The target was the DUF4258 domain-containing protein from Mobiluncus mulieris.

Target sequence: MPKATLSDILDKMDAGEFEIRDSAYKHGINESDIRHALRNPLAARWGNHDMYLLIGAASDGSVLEIGFGTTGAIVHAMKARAKYWP

Starting antibody Fv, with the heavy chain (HC) and light chain (LC) each numbered sequentially: VH: EVQLVESGGGLVQPGRSLRLSCTASGFKSSSSPMSWVRQAPGKGLEWVAEIYSKSYGGHTEYAESVKGRFTISRDDSKSIVYLQMNSLRTEDTALYYCTRDITREIRGIIELSRGLDVWGKGTTVTVSS VL: DIQMTQSPSSVSASVGDRVTITCRASQSIGRSYNWYQQKPGKAPKLLIYAASNLQSGVPSRFSGSGSGTDFTLTISSLQPEDFASYFCQQSLEYPYTFGGGTKVEME

This is the structural model for those sequences.
Amino acid sequence: MPKATLSDILDKMDAGEFEIRDSAYKHGINESDIRHALRNPLAARWGNHDMYLLIGAASDGSVLEIGFGTTGAIVHAMKARAKYWP
Amino acid sequence: EVQLVESGGGLVQPGRSLRLSCTASGFKSSSSPMSWVRQAPGKGLEWVAEIYSKSYGGHTEYAESVKGRFTISRDDSKSIVYLQMNSLRTEDTALYYCTRDITREIRGIIELSRGLDVWGKGTTVTVSS
Amino acid sequence: DIQMTQSPSSVSASVGDRVTITCRASQSIGRSYNWYQQKPGKAPKLLIYAASNLQSGVPSRFSGSGSGTDFTLTISSLQPEDFASYFCQQSLEYPYTFGGGTKVEME
């Protein structure tokens, strides 16, 4: 499977070519907050389990971690854990 | 050229203090997270401490073995990173390297890979009676 | 703390050999790990960051693979300048622990 890179993820977001999987909703972050964080990125990094994380702000100013799987789909979203803050 | 130069190492008795300095040149050190890594004689590498750039709040982190005894700090006007080492123990004997975290910025976003892409030559600290 | 177990501790090899060095993390770290080379009397040098990204100036004979808990550094055709010690390091969370090292030495 191709590895996601920050450039690849940003290209997909610019083109509107990303998918949000059901697993991304399991921590209660709604789609509008996910999309707001994608438009307001702060940092990026690798997480565990082959997930690539984008750290961004929700509309209320809270900081979210948005996880991309190996296909580039969004598979994870939650309030950012302290160990992943920049 | 990008360089890190450590100084301040020496021979000291247990319980004493020493301050290491790391002078950076050839890059904007104020924008980079900086670390100390040590290597005991004939041993592997041990991460010691890290200080973030002020852009990211200037936070510090320490290995458990040195927490409460060592303090990392930076003076960005002089491009120097310090390691204040108090209450030294014989197990602190090592070659101390100053390091820079790799910095990549892509379209305004900082990618945090935490690879240590620049290393100094190190300065030797020997703690013995 | 995440432990990094590196094997073998040493390997004897000849120029032209394929050399594989293994690192195992005590918990899943995904792709959050780096590889370093250290020659005697010198500082470590970053080879590979974030699992498989070659640092600028590192020859393409070096490659990294693996994710999760088991990782490898491969030297596809050993050169004279590659006789050195190699270290893995996890970069997922503090403290950023290193493996114990692998010395690659001439047979």
């Amino acid at each position: 499977m191709p590895k996601a890179t920050l450039s690849d993820i940003l290209d997909k977001m610019d083109a509107g070519e990303f998918e949000i999987r059901d697993s991304a909703y399991k921590h209660g972050i709604n789609e509008s907050d996910i999309r707001h964080a994608l438009r307001n990125p702060l940092a990026a990094r690798w997480g565990n389990h082959d997930m690539y994380l984008l750290i961004g702000a929700a509309s209320d100013g809270s900081v979210l971690e948005i996880g991309f799987g190996t296909t580039g789909a969004i598979v994870h979203a939650m309030k950012a854990r302290a160990k992943y803050w920049p | 050229e990008v360089q890190l130069v450590e100084s301040g190492g020496g021979l000291v008795q247990p319980g004493r203090s020493l301050r290491l300095s790391c002078t950076a040149s050839g890059f904007k050190s104020s924008s980079s997270p900086m670390s100390w890594v040590r290597q005991a004689p004939g041993k592997g590498l041990e991460w010691v401490a890290e200080i973030y750039s002020k852009s990211y709040g200037g936070h510090t982190e320490y290995a458990e073995s040195v927490k409460g005894r060592f303090t990392i700090s930076r003076d960005d006007s002089k491009s120097i990173v310090y390691l204040q080492m108090n209450s030294l123990r014989t197990e602190d004997t090592a070659l101390y390297y100053c390091t820079r975290d790799i910095t990549r910025e892509i379209r305004g976003i900082i990618e945090l890979s935490r690879g240590l892409d620049v290393w100094g030559k190190g300065t030797t600290v020997t703690v013995s009676s | 703390d995440i432990q990094m177990t590196q094997s073998p501790s040493s390997v004897s090899a000849s120029v032209g050999d394929r050399v594989t060095i293994t690192c195992r993390a005590s918990q899943s770290i995904g792709r959050s790990y780096n590889w370093y080379q250290q020659k005697p009397g010198k500082a470590p040098k970053l080879l590979i960051y974030a699992a498989s990204n070659l640092q600028s100036g590192v020859p393409s004979r070096f490659s990294g693979s693996g994710s999760g808990t088991d990782f490898t550094l491969t030297i596809s055709s050993l050169q004279p300048e590659d006789f050195a010690s190699y270290f893995c390091q996890q970069s997922l969370e503090y403290p950023y622990t290193f493996g114990g090292g692998t010395k690659v030495e001439m047979e």

The structures here were computed rather than measured, so every effect on binding is a prediction.

## Round 1: HC 52 and 112

The first round put lysine in place of HC Tyr52 and tyrosine in place of HC Leu112. Both original residues rested on target Pro86, and Leu112 shared a backbone hydrogen bond with target Ala44. In the prediction, the pair seemed to help binding, and the variant became the parent sequence.

HC Lys52 now lay against target Trp85 and Pro86 and bonded to the Trp85 backbone. HC Tyr112 kept the Ala44 bond, covered target Ala43 through Arg45 plus Trp85 and Pro86, and bonded to the backbone of Tyr84 and Trp85. Fuller coverage of the target's C-terminus probably helped, though neither swap could be credited alone.

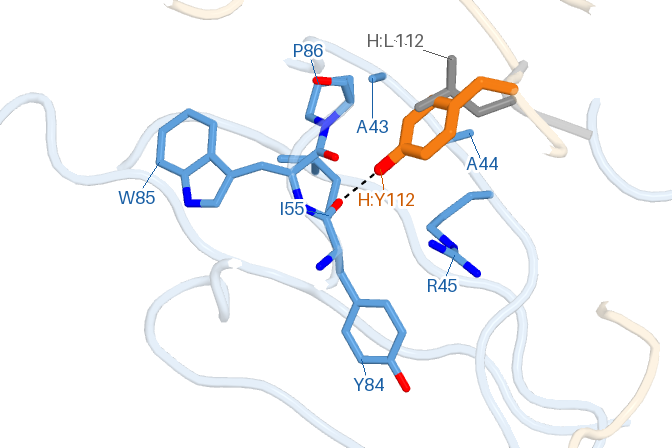
Tyrosine (orange) in place of HC Leu112 (gray), with target residues in blue, including Ala44, Tyr84, Trp85 and Pro86. These views use one predicted model apiece and draw its polar contacts as dashes; the text counts only contacts that most of the models share.

## Round 2: HC 107 and 112

Next came lysine in place of HC Arg107 and tryptophan in place of the new HC Tyr112. The arginine had touched target Leu10 and formed salt bridges with Asp11 and Asp14. Of the two designs, the better predicted binder was the parent sequence.

HC Lys107 no longer reached target Asp14, while HC Trp112 lost tyrosine's bonds to the target's C-terminal backbone and its contact with Ala43. Either swap could have been responsible.

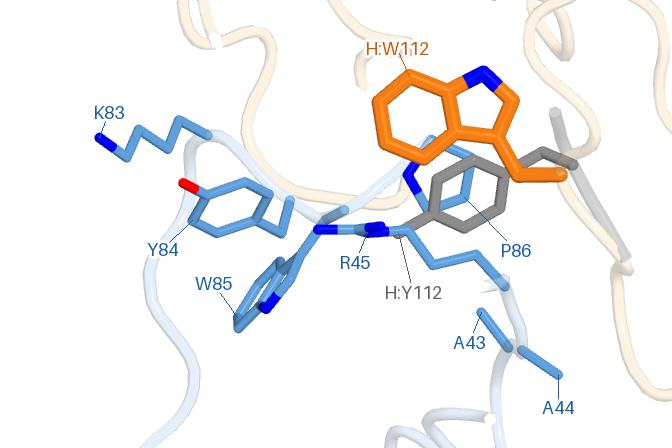
Tryptophan in place of HC Tyr112, beside target Ala44, Arg45, Tyr84, Trp85 and Pro86.

## Round 3: HC 107

Tyrosine went in place of HC Arg107, the partner of target Asp11 and Asp14. Predicted binding was lower, so the arginine stayed.

The ring still met target Leu10, but the salt bridges were gone. This acidic stretch of helix appeared to favor a long, positively charged side chain.

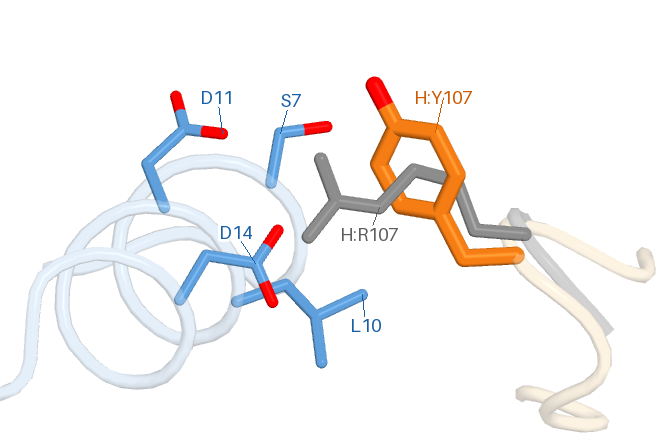
Tyrosine in place of HC Arg107, near target Ser7, Leu10, Asp11 and Asp14.

## Round 4: LC 32

This round tried tyrosine in place of LC Ser32, which only grazed target Arg45, Trp46 and Gly47. The swap seemed to hurt modeled binding and was dropped.

The tyrosine leaned on target Arg45, which lost its hydrogen bonds to the backbone of LC Ser91 and Leu92. The bulky ring may have disturbed that arrangement, outweighing new HC contacts with target Lys83 and Pro86.

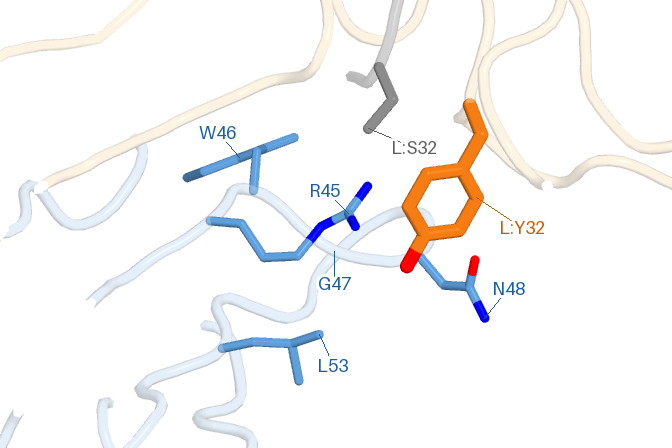
Tyrosine in place of LC Ser32, alongside target Arg45, Trp46, Gly47 and Asn48.

## Round 5: HC 111

Lysine went in place of HC Glu111, which lay against target Tyr52 and hydrogen-bonded to it. Between parent sequence and variant, the better predicted binder was the parent, by far.

The variant could not be placed reliably on the target, leaving no new contacts to interpret. A carboxylate can accept a hydrogen bond from a tyrosine hydroxyl, whereas a charged lysine cannot, which plausibly mattered here.

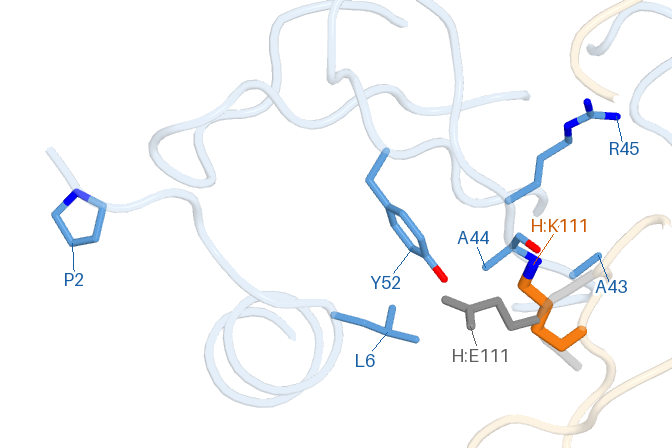
Lysine in place of HC Glu111, with target Leu6, Ala44, Arg45 and Tyr52.

## Round 6: HC 52 and 111

This variant had tyrosine back in place of HC Lys52, which contacted target Trp85 and Pro86, and tryptophan in place of HC Glu111, the partner of target Tyr52. Computed binding was far lower, and neither swap was kept.

Again, no trustworthy arrangement of the complex emerged. Losing the glutamate was the change shared with round 5, making it the likelier cause.

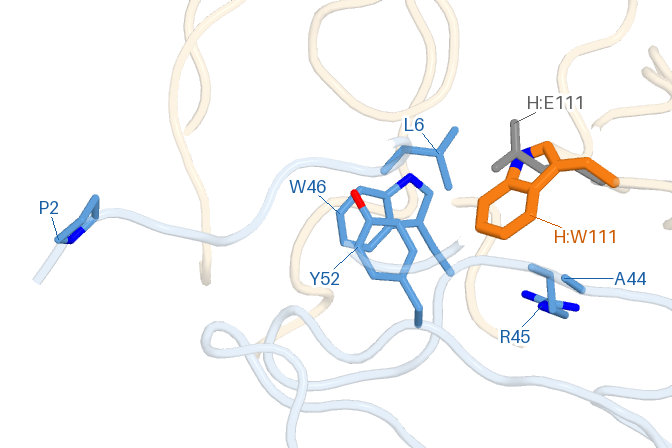
Tryptophan in place of HC Glu111, near target Leu6, Arg45, Trp46 and Tyr52.

## Round 7: HC 52 and 111 again

The same positions received serine in place of HC Lys52 and methionine in place of HC Glu111, replacing the hydrogen-bond partners of target Trp85 and Tyr52. The pair seemed to hurt predicted binding badly and was set aside.

HC Ser52 scarcely reached target Pro86. HC Met111 settled against target Ala44, Arg45, Trp46 and Tyr52, but without the hydrogen bond. Extra nonpolar contact was apparently no substitute for glutamate, although the serine may have contributed to the drop.

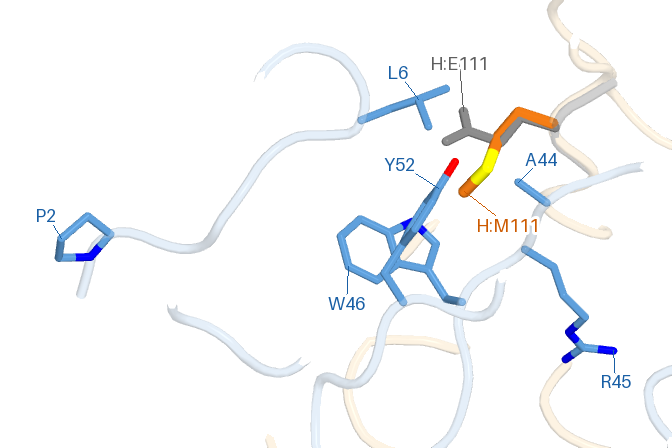
Methionine in place of HC Glu111, among target Ala44, Arg45, Trp46 and Tyr52.

## Round 8: LC 94

Valine went in place of LC Tyr94, which just brushed target Lys83. Neither design stood out as the better predicted binder, so the parent sequence remained.

The valine made no lasting contact with the target. The tyrosine had probably contributed too little to be missed.

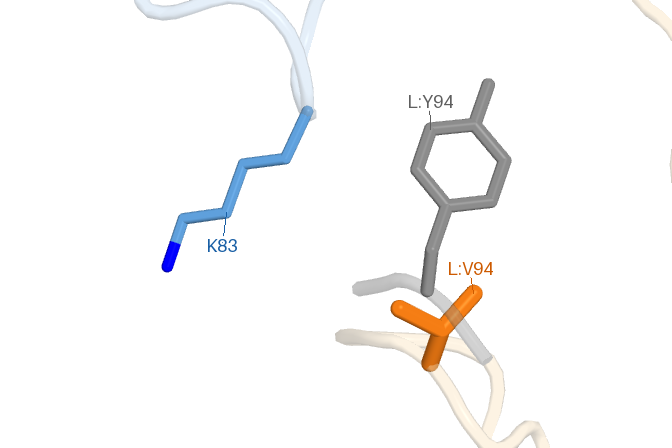
Valine in place of LC Tyr94, shown with target Lys83.

## Round 9: HC 109

This round put leucine in place of HC Ile109, which sat in a hydrophobic patch of target Leu10, Pro41, Ala43 and Leu54. Expected binding was lower, and the swap was discarded.

The leucine met target Leu6, Pro41 and Leu42 instead. Since the two side chains are the same size, shape was the likely issue: isoleucine branches at the beta carbon, and leucine one carbon farther out.

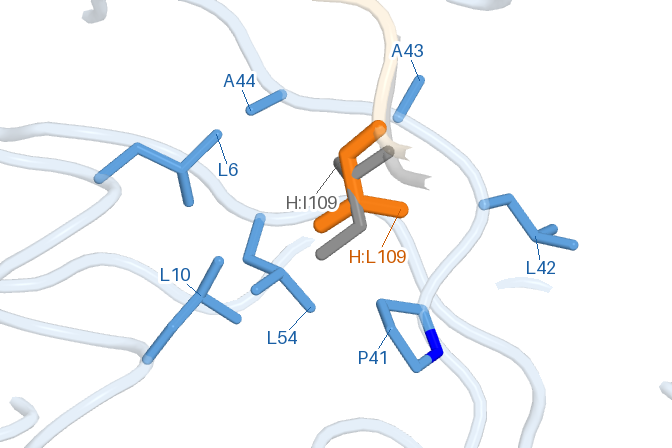
Leucine in place of HC Ile109, among target Leu6, Leu10, Pro41, Leu42, Ala43 and Leu54.

## Round 10: LC 31 and 94

Lysine in place of LC Arg31, which rested on target Trp46, came with tryptophan in place of LC Tyr94, at the edge of target Lys83. The pair looked binding-neutral in the prediction and was not carried forward.

LC Lys31 preserved the positive charge and the Trp46 contact, while LC Trp94 found no steady partner. That fit a conservative swap combined with a peripheral one.

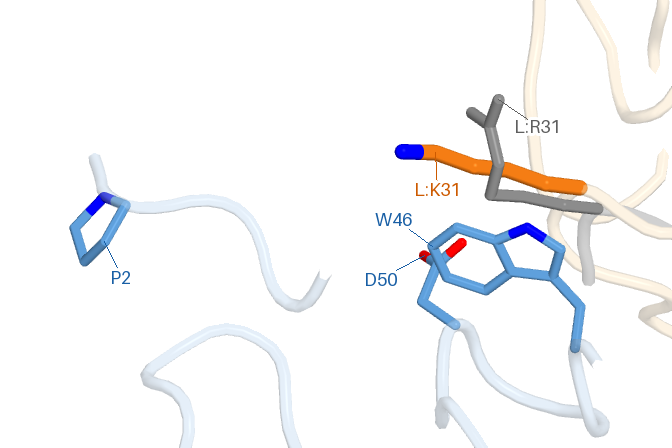
Lysine in place of LC Arg31, near target Pro2, Trp46 and Asp50.

## Round 11: LC 32

Asparagine went in place of LC Ser32, which made only glancing contact with target Arg45 through Gly47. Of the two, the better predicted binder was the variant, which became the parent sequence.

LC Asn32 lay against target Trp46 and hydrogen-bonded to Arg45 and the Gly47 backbone. The LC Gly30 backbone gained a bond to target Asn48, though LC Leu92 lost its bond to Arg45. Asparagine seemed long enough to reach the strand's polar groups without tyrosine's bulk.

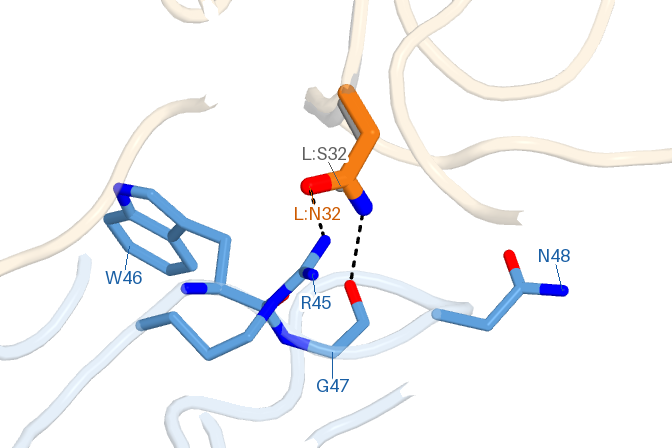
Asparagine in place of LC Ser32, beside target Arg45, Trp46, Gly47 and Asn48.

## Round 12: LC 32 again

Next was leucine in place of LC Asn32, now bonded to target Arg45 and Gly47. Modeled binding was lower, so the asparagine stayed.

Leucine touched target Trp46 and Gly47 but made no hydrogen bonds. LC Ser28 also lost its bonds to target Asn48, and LC Glu93 its salt bridge with target Lys83. With size nearly unchanged, the result suggested that asparagine's amide was what counted.

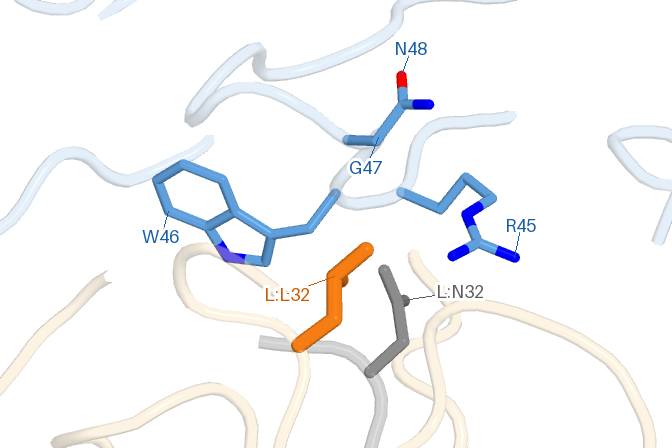
Leucine in place of LC Asn32, beside target Arg45 through Asn48.

## Round 13: HC 52 and LC 29

Threonine went in place of HC Lys52, which touched target Pro86 and bonded to the Trp85 backbone, and asparagine in place of LC Ile29, which skimmed target Asn48. Predicted binding was steady, and the parent sequence was retained.

HC Thr52 kept only the Pro86 contact, LC Asn29 stayed marginal, and LC Asn32 gained a bond to the target Trp46 backbone. The lysine's hydrogen bond was perhaps dispensable, or its loss was offset.

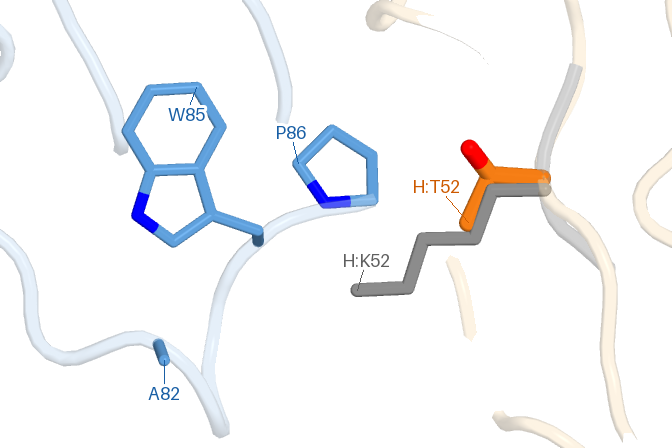
Threonine in place of HC Lys52, near target Ala82, Trp85 and Pro86.

## Round 14: HC 56 and LC 92

This round combined valine in place of HC Tyr56 with tyrosine in place of LC Leu92. Tyr56 had touched target Pro86 and bonded to the Leu42 backbone, while Leu92 lay against target Asn48 and Tyr84. Neither design was predicted to bind better than the other, so the parent sequence stood.

LC Tyr92 hydrogen-bonded to target Asn48, Lys83 and Tyr84, while HC Val56 kept Pro86 but lost Leu42. A gain and a loss may have canceled, or both may have mattered little.

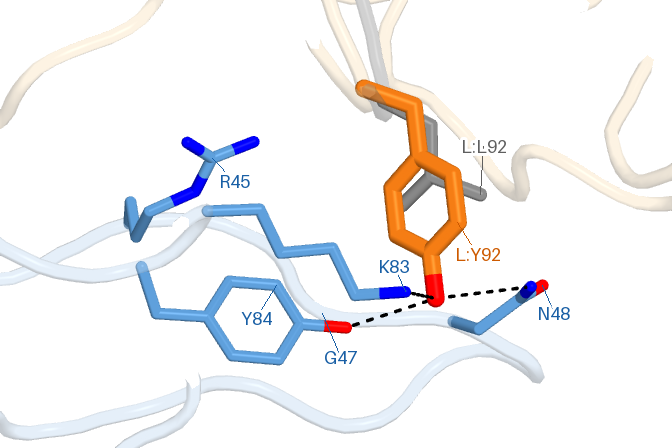
Tyrosine in place of LC Leu92, with target Asn48, Lys83 and Tyr84.

## Round 15: LC 30 and 31

Leucines went in place of LC Gly30, whose backbone bonded to target Asn48, and LC Arg31, which rested on target Trp46 near the like-charged Lys3. Computed binding was far lower, and both swaps were dropped.

LC Leu30 met target Asp50 and LC Leu31 met target Lys3. The contact from position 31 to Trp46 vanished, as did hydrogen bonds from LC positions 28 and 30 to Asn48. Greasy side chains likely suited those charged neighbors poorly, and losing glycine may have reshaped the loop.

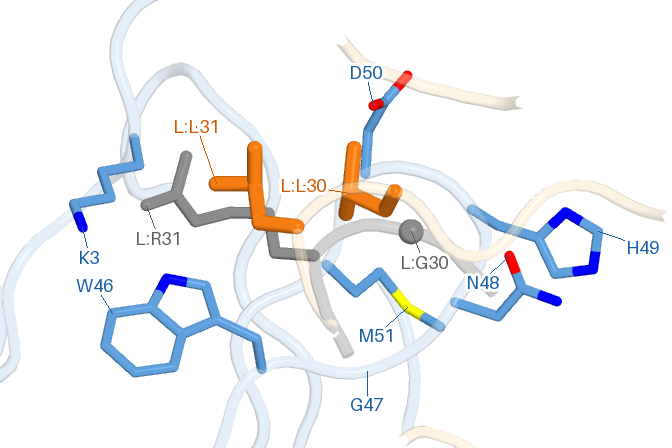
Leucines in place of LC Gly30 and Arg31, near target Lys3, Trp46, Asn48 and Asp50.

## Round 16: HC 109 and 112

Valine in place of HC Ile109 came with phenylalanine in place of HC Tyr112. In this parent sequence, the isoleucine touched target Leu6, Leu10, Pro41 and Ala43, while the tyrosine touched Ala43 and Pro86 and held the backbone bond to Ala44. The pair seemed to help predicted binding and was carried forward.

HC Val109, also beta-branched, kept those contacts. HC Phe112 retained the backbone bond and spread across target Ala43 through Arg45 and Tyr84 through Pro86. HC Pro33, Lys52 and Tyr56 gained contacts near the target's C-terminus too. The ring may have seated better without its hydroxyl, but neither swap was tested alone.

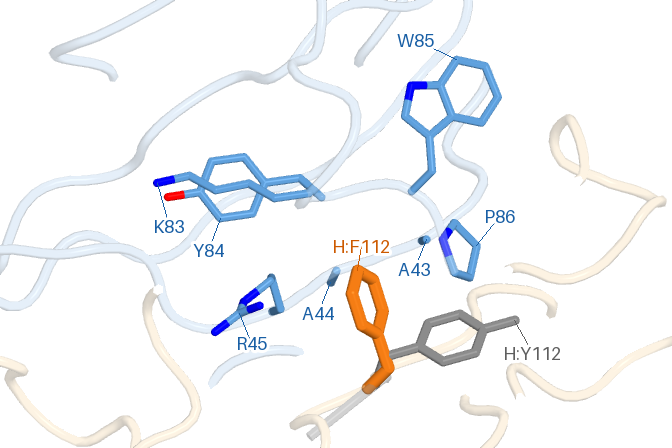
Phenylalanine in place of HC Tyr112, with target Ala43 through Arg45 and Lys83 through Pro86.

## Round 17: HC 52 and LC 29

Phenylalanine went in place of HC Lys52, which now touched target Trp85 and bonded to the Ala82 backbone, and valine in place of LC Ile29, on the fringe of target Asn48. The swaps appeared neutral for modeled binding and were not kept.

HC Phe52 rested on target Pro86, LC Val29 had no stable contact, and HC Phe112 lost some of its packing. The contacts did not explain why those losses cost so little.

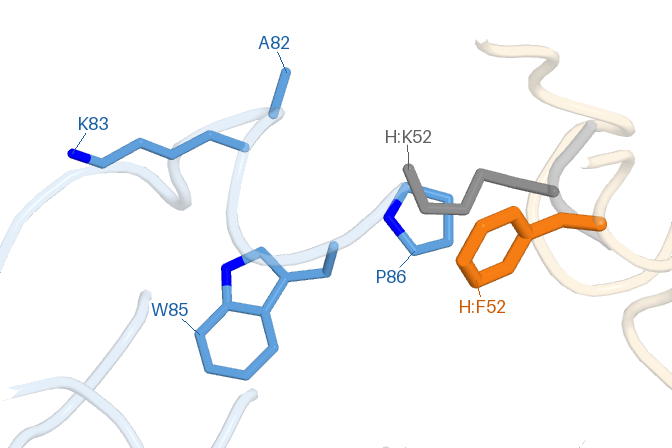
Phenylalanine in place of HC Lys52, near target Ala82, Lys83, Trp85 and Pro86.

## What the predictions favored

The best design came from round 16 and was predicted to bind far better than the start, with a confidently modeled interface. It carried lysine in place of HC Tyr52, valine in place of HC Ile109, phenylalanine in place of HC Leu112 and asparagine in place of LC Ser32.

Final sequence: VH: EVQLVESGGGLVQPGRSLRLSCTASGFKSSSSPMSWVRQAPGKGLEWVAEIKSKSYGGHTEYAESVKGRFTISRDDSKSIVYLQMNSLRTEDTALYYCTRDITREIRGVIEFSRGLDVWGKGTTVTVSS VL: DIQMTQSPSSVSASVGDRVTITCRASQSIGRNYNWYQQKPGKAPKLLIYAASNLQSGVPSRFSGSGSGTDFTLTISSLQPEDFASYFCQQSLEYPYTFGGGTKVEME

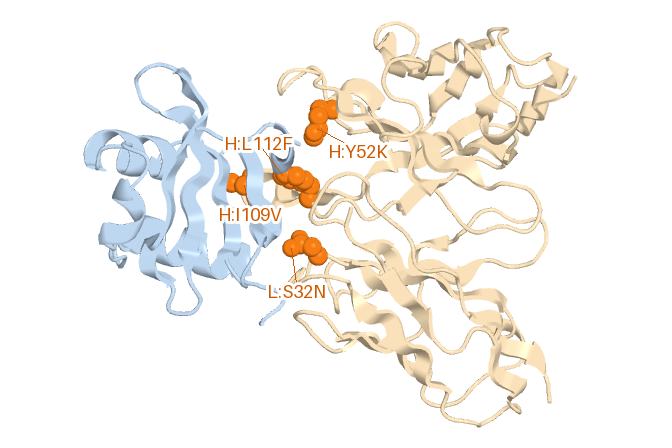
The whole final complex, with the target pale blue, the binder pale orange and the side chains that differ from the start as orange spheres.

The HC's third binding loop carried much of the interface, with the backbone of HC Ile110 and Phe112 bonded to the target strand at Leu42 and Ala44. The predictions favored arginine at HC 107 for target Asp11 and Asp14, a beta-branched hydrophobic residue at HC 109 for the patch around target Leu10, and glutamate at HC 111 for target Tyr52. At HC 112 they favored a six-membered aromatic ring against the target's C-terminus, though that evidence came only from paired swaps. On the LC, they favored a compact amide at position 32 to bond with target Arg45 and Gly47. HC 52, LC 29 and LC 94 appeared more tolerant.

The changes to avoid were those that removed HC Glu111 or put leucines at both LC 30 and 31, which brought the largest predicted losses. Tyrosine at HC 107, leucine at HC 109, and a bulky or nonpolar side chain at LC 32 were also disfavored.